Client: The target is a STAS domain-containing protein from Dyella.

Target sequence: MAPSKTGEFRVTSEVPDTVSVTGALNFATAANALVAMRTAFAAHDRHTLDLSGVTLCDSAGLACLLAALSEADQGGLRIAVRHVPAGMQALAQVCGVESFLH

Starting minibinder: SLEEKREKFKEIVKKIKDEELKKFLLKKVDELFEKKEKEGISLKEVVVLLLYEFISYANKKPVKVSEKEYEEIFDELIKAA

Modelled complex:
């Protein structure tokens, strides 16, 4: 059984041009996940963020994800966001920040 | 007005119980509102960046902040923006 519960996440760059996030984006993981995403965007000039593997996202995860996208944009790197989980989309809509996800 | 929003954000941050985190975030409110004036970021973006600073601090330091307290501050800041 997968151990990807509330305390685990992974950021990978196996697909060309893409940064993939899997696991939990929540209060416990979000700051570390942001650092990992920031590093991945900077290292290889990646332009796509794939969220299909995100299994949990709360308001902390959302805030840190949006901060990472904002930082990339401020640095001139426009990131296309793909496969936003329905729960994350709904949370973003309730909070009025859905435009950050395109 | 923008100054009214800045003061409202500070009032919300002052509800945080941990004194070190509170002082840190109050300084960040001022910094982010200066960034808003300088760069034209939205109030929602100010909230997002402030919440990031909250989470980053809480994950690095042994602070007395529950996940529930974070969620309450999140809700209030989003509504105020």
């Amino acid at each position: 059984m997968a151990p990807s519960k509330t305390g685990e996440f992974r950021v990978t760059s196996e697909v060309p041009d893409t940064v993939s996030v899997t696991g939990a984006l929540n209060f416990a993981t979000a700051a570390n996940a942001l650092v990992a995403m920031r590093t991945a965007f900077a290292a290889h000039d990646r332009h796509t963020l794939d969220l299909s593997g995100v299994t949990l996202c709360d308001s902390a995860g959302l805030a840190c994800l949006l901060a990472a996208l904002s930082e990339a944009d401020q640095g001139g790197l426009r990131i296309a966001v793909r496969h936003v989980p329905a729960g994350m989309q709904a949370l973003a809509q309730v909070c009025g920040v859905e435009s950050f996800l395109h | 007005s923008l100054e009214e929003k800045r003061e409202k954000f500070k009032e919300i941050v002052k509800k945080i119980k941990d004194e070190e985190l509170k002082k840190f975030l109050l300084k960040k409110v001022d910094e982010l509102f200066e960034k808003k004036e300088k760069e034209g970021i939205s109030l929602k973006e100010v909230v997002v960046l402030l919440l990031y600073e909250f989470i980053s601090y809480a994950n690095k330091k042994p602070v007395k902040v529950s996940e529930k307290e974070y969620e309450e501050i999140f809700d209030e800041l989003i509504k105020a923006a």

Consultant: All the structures and changes in binding discussed here come from computation, not measurement.

Client: The first candidate is E71→D. The binder's E71 hydrogen-bonds to target S59 and sits near the like charge of target D58. What does shortening it do?

Consultant: It is predicted to be deleterious. D71 keeps the hydrogen bond and escapes the nearby charge, but binder N59 loses its bond to the backbone of target F27. That loss may outweigh the relief. The starting design remains the running best.

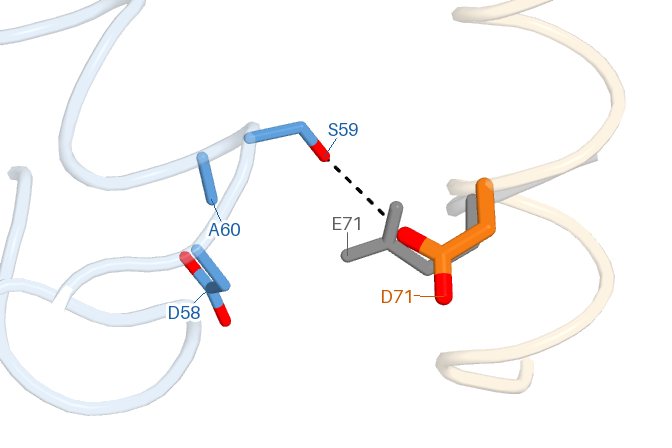
E71→D beside target D58, S59 and A60, with the old side chain gray, the new one orange and target residues blue. The close-ups each come from a single predicted structure, whose polar contacts are dashed; the discussion ignores those that don't recur across predictions.

Client: What about L49→F, in binder helix 3? The leucine rests against target A67.

Consultant: By the model, this candidate is more likely to bind, and it becomes the running best. F49 keeps A67 and also reaches target S70, E71 and Q74, while binder K44 picks up target F100. The ring probably covers more of that target helix than leucine can.

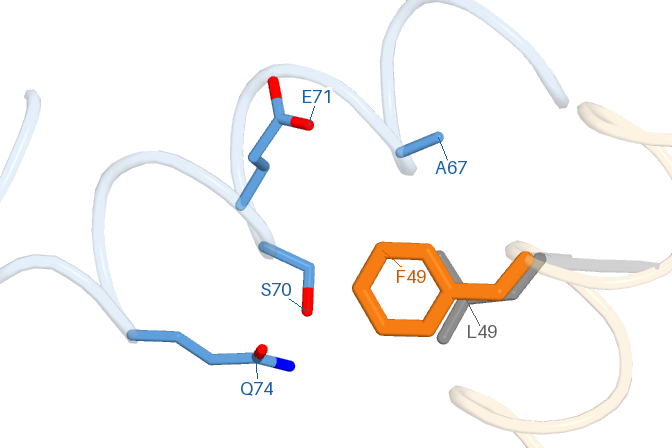
L49→F with target A67, S70, E71 and Q74.

Client: Next is N59→L, also in helix 3, where the asparagine now only grazes target F27, A28 and A31.

Consultant: The prediction is strongly deleterious, and the binder cannot be placed reliably. Such light contacts don't explain so large an effect, though this position may need a polar side chain.

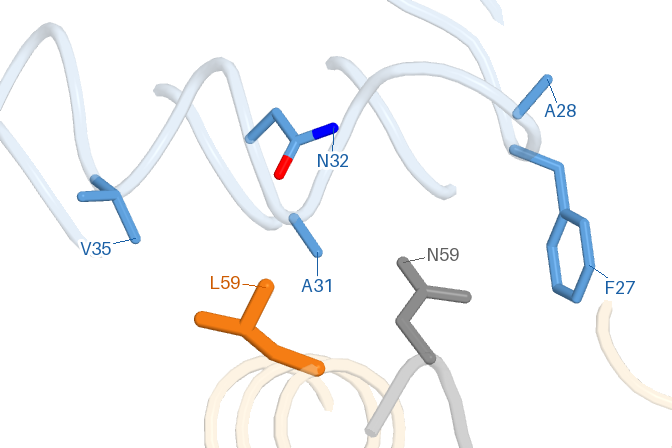
N59→L near target F27, A31 and N32.

Client: How does I41→L/K44→R/V48→N/I55→V fare? The binder's loop residue I41 brushes target Q74. In helix 3, K44 meets target V97 and F100, V48 meets L66 and A67, and I55 meets A60 and C64.

Consultant: The model finds it far less likely to bind and gives no dependable complex. Putting polar asparagine against a nonpolar patch is a plausible cause, but the substitutions cannot be judged separately.

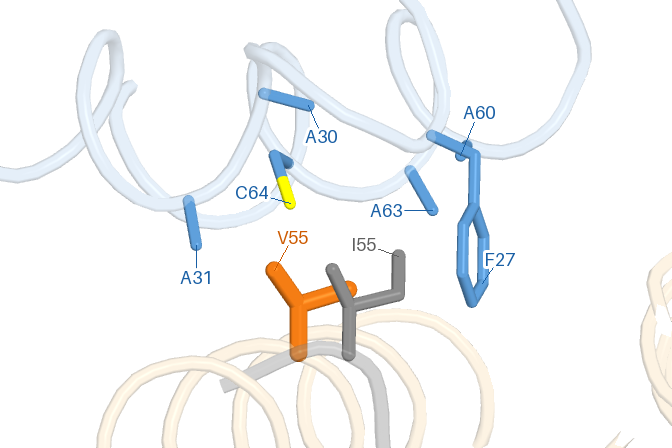
I55→V laid onto the earlier pose, near target F27, A60 and C64.

Client: And Y70→A, in binder helix 4? The tyrosine lies against target F27, S59 and A60.

Consultant: That is predicted to be highly deleterious. No convincing bound arrangement emerges, presumably because a methyl group cannot cover the surface that the ring does.

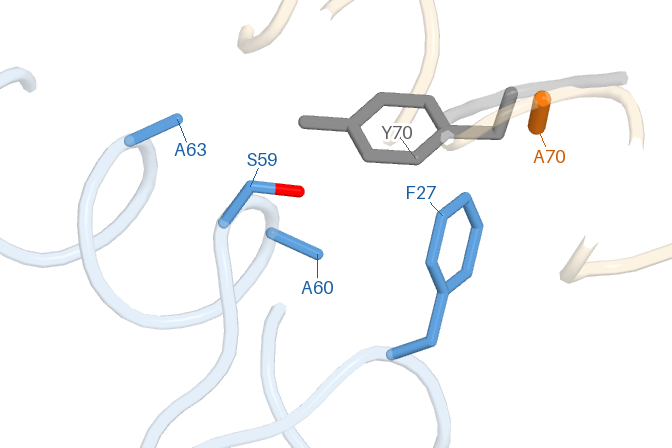
Y70→A with target F27, S59, A60 and A63.

Client: In helix 3, binder L51 touches target A63. What happens with L51→G?

Consultant: Binding becomes much less likely, by the model. Glycine hardly reaches A63, and although binder V48 gains that contact, the binder's K44, F49 and F74 lose target F100, Q74 and C95, respectively. Glycine may destabilize the helix and so loosen the wider interface.

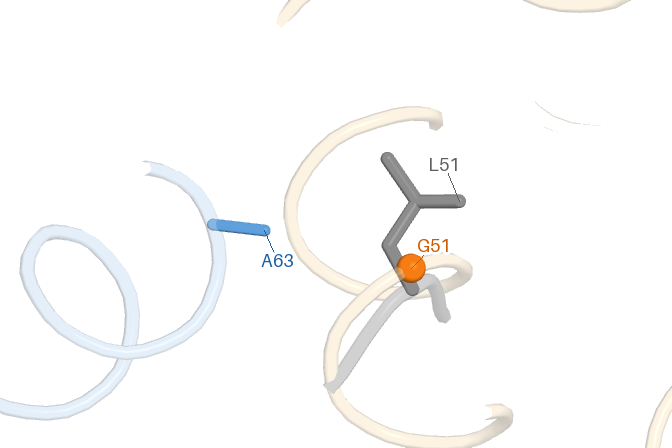
L51→G beside target A63.

Client: Y70→F removes the hydroxyl from the binder ring that touches target F27, S59 and A60. Does that matter?

Consultant: It is predicted to be beneficial, and joins F49 in the running best. The ring keeps the same partners, binder A58 gains target F27, and binder E67 is no longer close to target D58. This spot seems to suit an aromatic ring without a polar tip.

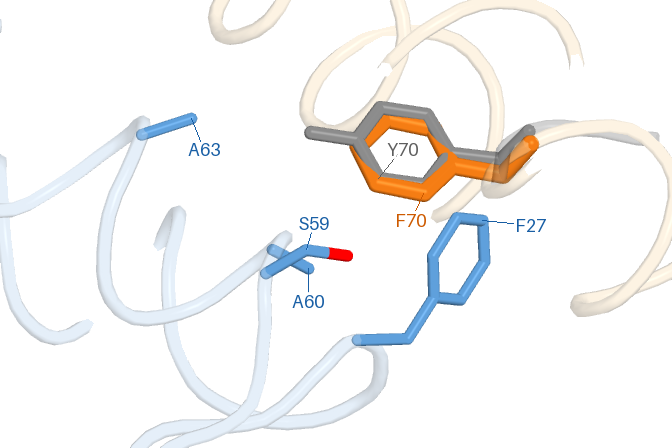
Y70→F with target F27, S59, A60 and A63.

Client: Now consider Y52→A/I55→M/E71→D/F74→W. In binder helix 3, Y52 touches target A31, L34 and C64, and I55 touches F27, A60 and C64. In helix 4, E71 bonds to target S59 near D58, and F74 touches S59 and C95.

Consultant: Together they are predicted to be beneficial, so all four enter the running best. A52 makes only faint contact, M55 keeps isoleucine's partners, D71 just skims S59, and W74 adds target A63. Binder N59 gains target A31, while binder L51 and A58 lose their contacts and E67 again approaches target D58. The larger tryptophan may help, but no single substitution can take the credit, and E71→D alone is unfavorable in the starting design.

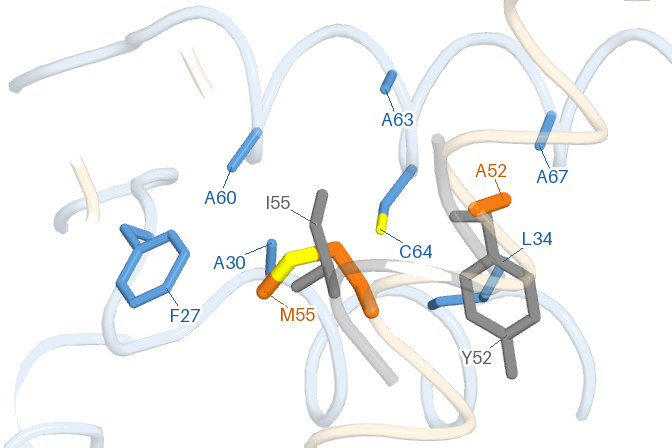
I55→M and Y52→A near target F27, L34, A60 and C64.

Client: What of E45→D? This helix 3 glutamate hydrogen-bonds to target S70 and leans on F100.

Consultant: The model rates the candidate less likely to bind. Aspartate retains both interactions, and binder W74 even gains target L62, so the contacts don't explain the decline.

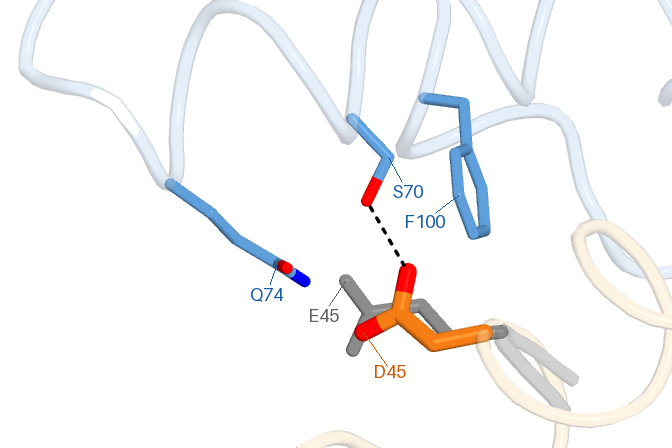
E45→D with target S70, Q74 and F100.

Client: S66→T changes a binder loop residue that has only glancing contact with target F27.

Consultant: It is predicted to be neutral, and the running best keeps serine. Threonine's contact is just as faint, so its extra methyl probably has little to engage.

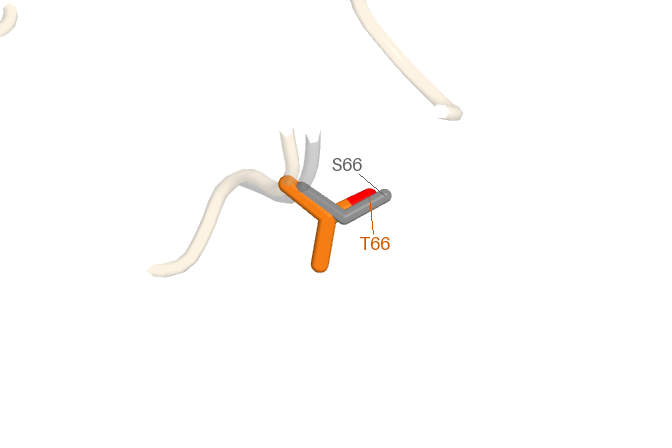
S66→T, with no target residue near enough to draw.

Client: How about E45→Y/S56→Q/F70→N/I78→F? In binder helix 3, E45 engages target S70 and F100, and S56 brushes L34 and R38. In helix 4, F70 covers target F27, S59 and A60, and I78 meets C95.

Consultant: This set is predicted to be severely deleterious, leaving the binder's placement uncertain. Losing the ring at binder position 70 is a reasonable suspect, given the alanine result, but the other substitutions may contribute.

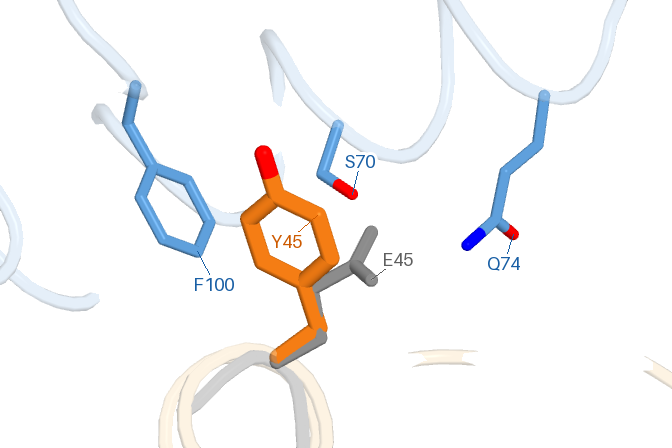
E45→Y laid onto the earlier pose, with target S70, Q74 and F100.

Client: Binder V48, in helix 3, sits against target L66, A67 and F100. What does V48→F do?

Consultant: It makes binding far less likely, by the model, and no trustworthy complex results. The space probably fits a compact valine and leaves no room for a ring, unlike neighboring position 49.

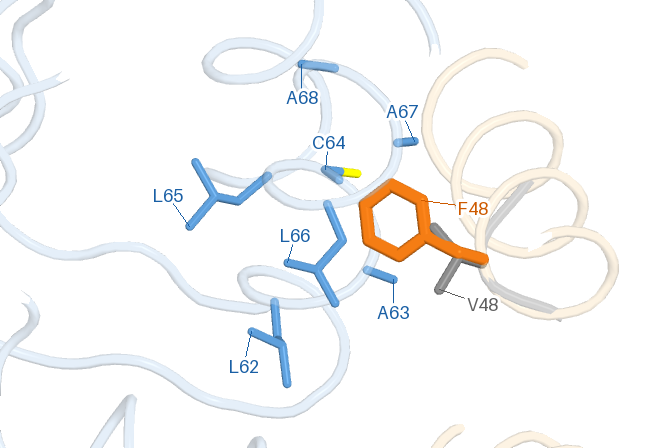
V48→F laid onto the earlier pose, near target A63, L66 and A67.

Client: E45→K reverses the charge of the binder residue that bonds to target S70 and touches F100. How does it fare?

Consultant: The reversal is predicted to be deleterious. Lysine keeps F100 and trades the S70 bond for a salt bridge with target D73. Binder M55 shifts from target F27 toward A30, A31 and L34, while binder V48 loses target F100 and F49 loses target A67. The new bridge apparently doesn't repay the disturbed packing.

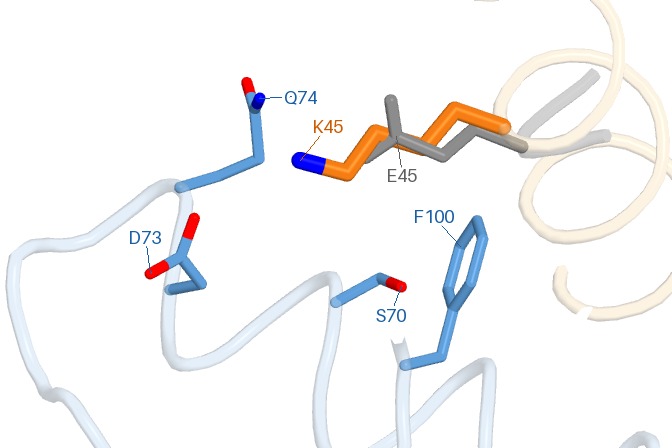
E45→K with target S70, D73, Q74 and F100.

Client: And F70→S, where the binder's phenylalanine lies over target F27, S59 and A60?

Consultant: Its predicted effect is strongly deleterious, with no reliable docking arrangement. As with alanine, a small side chain probably leaves that patch uncovered.

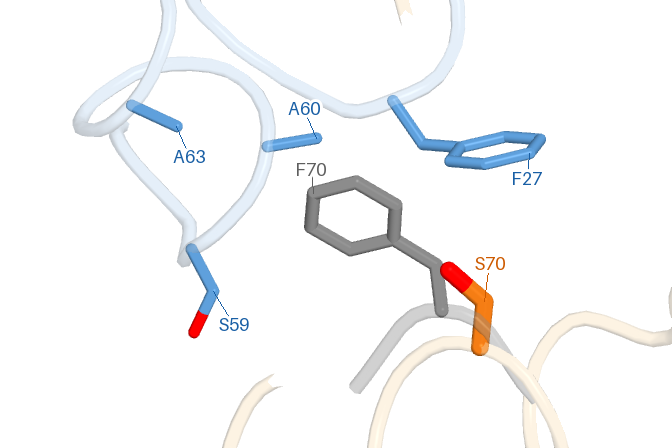
F70→S laid onto the earlier pose, near target F27, S59 and A60.

Client: Next comes A52→H in binder helix 3. The alanine is only just in reach of target L34, A63, C64 and A67.

Consultant: By the model, this candidate is much less likely to bind. Histidine settles against A67, and binder L51 and M55 gain target A63 and A30. However, binder V48 loses A67, K44 loses target V97, and E45 loses its bond to target S70. Size alone is an unlikely cause, since earlier designs accommodate tyrosine. Histidine's polarity or shape may fit poorly alongside M55 and W74.

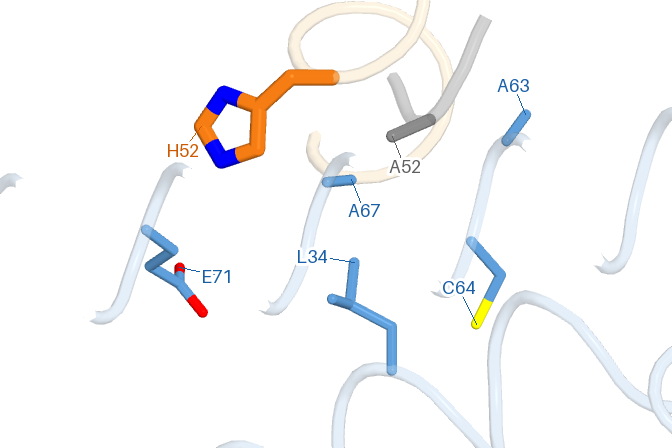
A52→H near target L34, A63, C64 and A67.

Client: What about E67→F in binder helix 4? The glutamate touches target F27 and lies near D58.

Consultant: This substitution is predicted to be beneficial and is carried into the running best. F67 rests against both F27 and D58. It likely removes repulsion between two acids while giving F27 an aromatic neighbor.

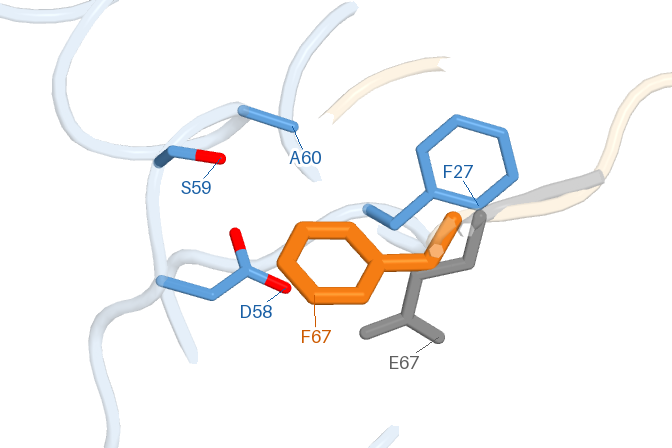
E67→F with target F27, D58, S59 and A60.

Client: Then there is K35→L/F70→M/W74→R/I78→W. Binder K35, in helix 2, grazes target Q74. In helix 4, F70 meets target F27, S59 and A60, W74 meets S59, A63 and C95, and I78 meets C95.

Consultant: The combination is predicted to be very deleterious, and the model cannot settle on a complex. Replacing two interface rings, one with a charged side chain, probably spoils helix 4's fit, though the individual effects are unknown.

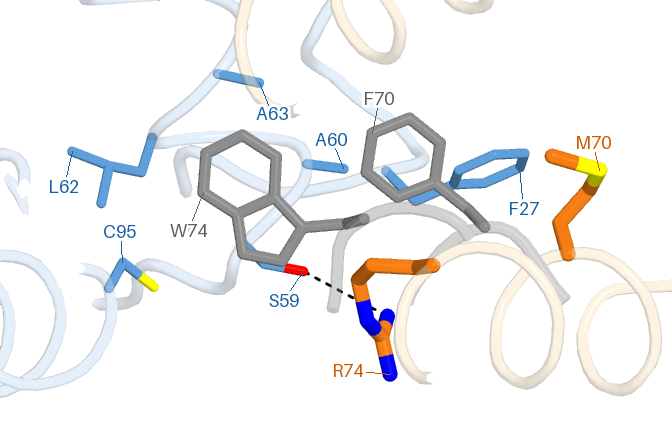
W74→R and F70→M near target F27, S59, A63 and C95.

Client: How does F49→Y/M55→L/S66→T/F67→E compare? Binder F49 touches target A67, S70, E71 and Q74, and M55 touches target F27, A60 and C64. Binder S66 brushes F27, and F67 meets F27 and D58.

Consultant: It is far less likely to bind, by the model, so the running best stands. Y49 keeps only S70 and Q74, L55 trades F27 and A60 for target A30, A31 and L34, and E67 again puts an acid near D58. Gains include a hydrogen bond from binder S56 to target R38, but the binder's E45, V48 and F70 lose target S70, A67 and S59, respectively. Undoing the favorable F67 probably explains part of the decline.

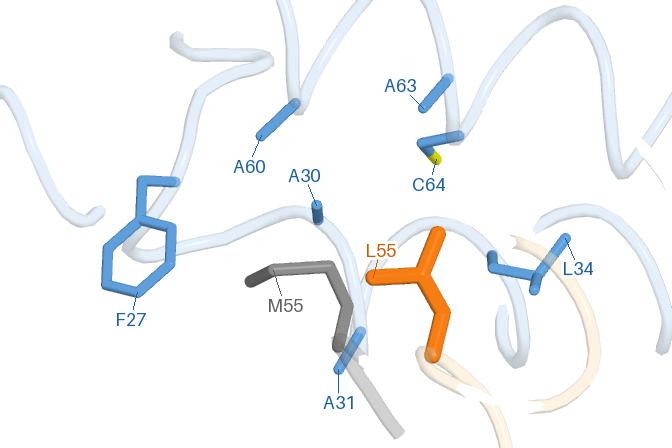
M55→L near target F27, A30, A31, L34, A60 and C64.

Client: Which design comes out best overall?

Consultant: The one carrying L49→F/Y52→A/I55→M/E67→F/Y70→F/E71→D/F74→W. It is predicted to be far more likely to bind than the start, with a confidently modelled interface.

Final sequence: SLEEKREKFKEIVKKIKDEELKKFLLKKVDELFEKKEKEGISLKEVVVFLLAEFMSYANKKPVKVSFKEFDEIWDELIKAA

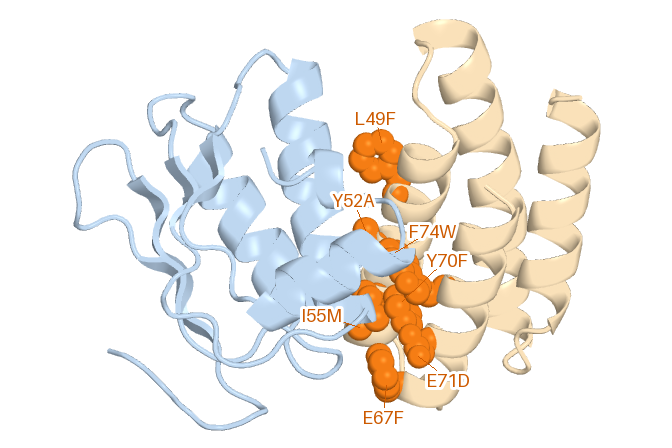
The final complex, with the target pale blue, the binder pale orange and side chains that differ from the start as orange spheres.

Client: So what does this target want from a binder?

Consultant: The predictions favor a largely nonpolar face on binder helices 3 and 4. On helix 4, that means phenylalanines at 67 and 70 around target F27, with W74 and I78 against target C95. On helix 3, it means a compact V48 against target L66, A67 and F100, a broad F49 along the target helix from A67 to Q74, and a hydrophobic residue such as M55 over target F27, A60 and C64.

Hydrogen bonds complete the modelled interface: binder K44 to the backbone of target C95, E45 to target S70, N59 to target N32, and D71 to target S59.

On the binder, the predictions argue against small residues at 70, a ring at 48, glycine at 51, histidine at 52, leucine at 59 and an acid at 67. At 45, they favor glutamate over both the shorter aspartate and the oppositely charged lysine.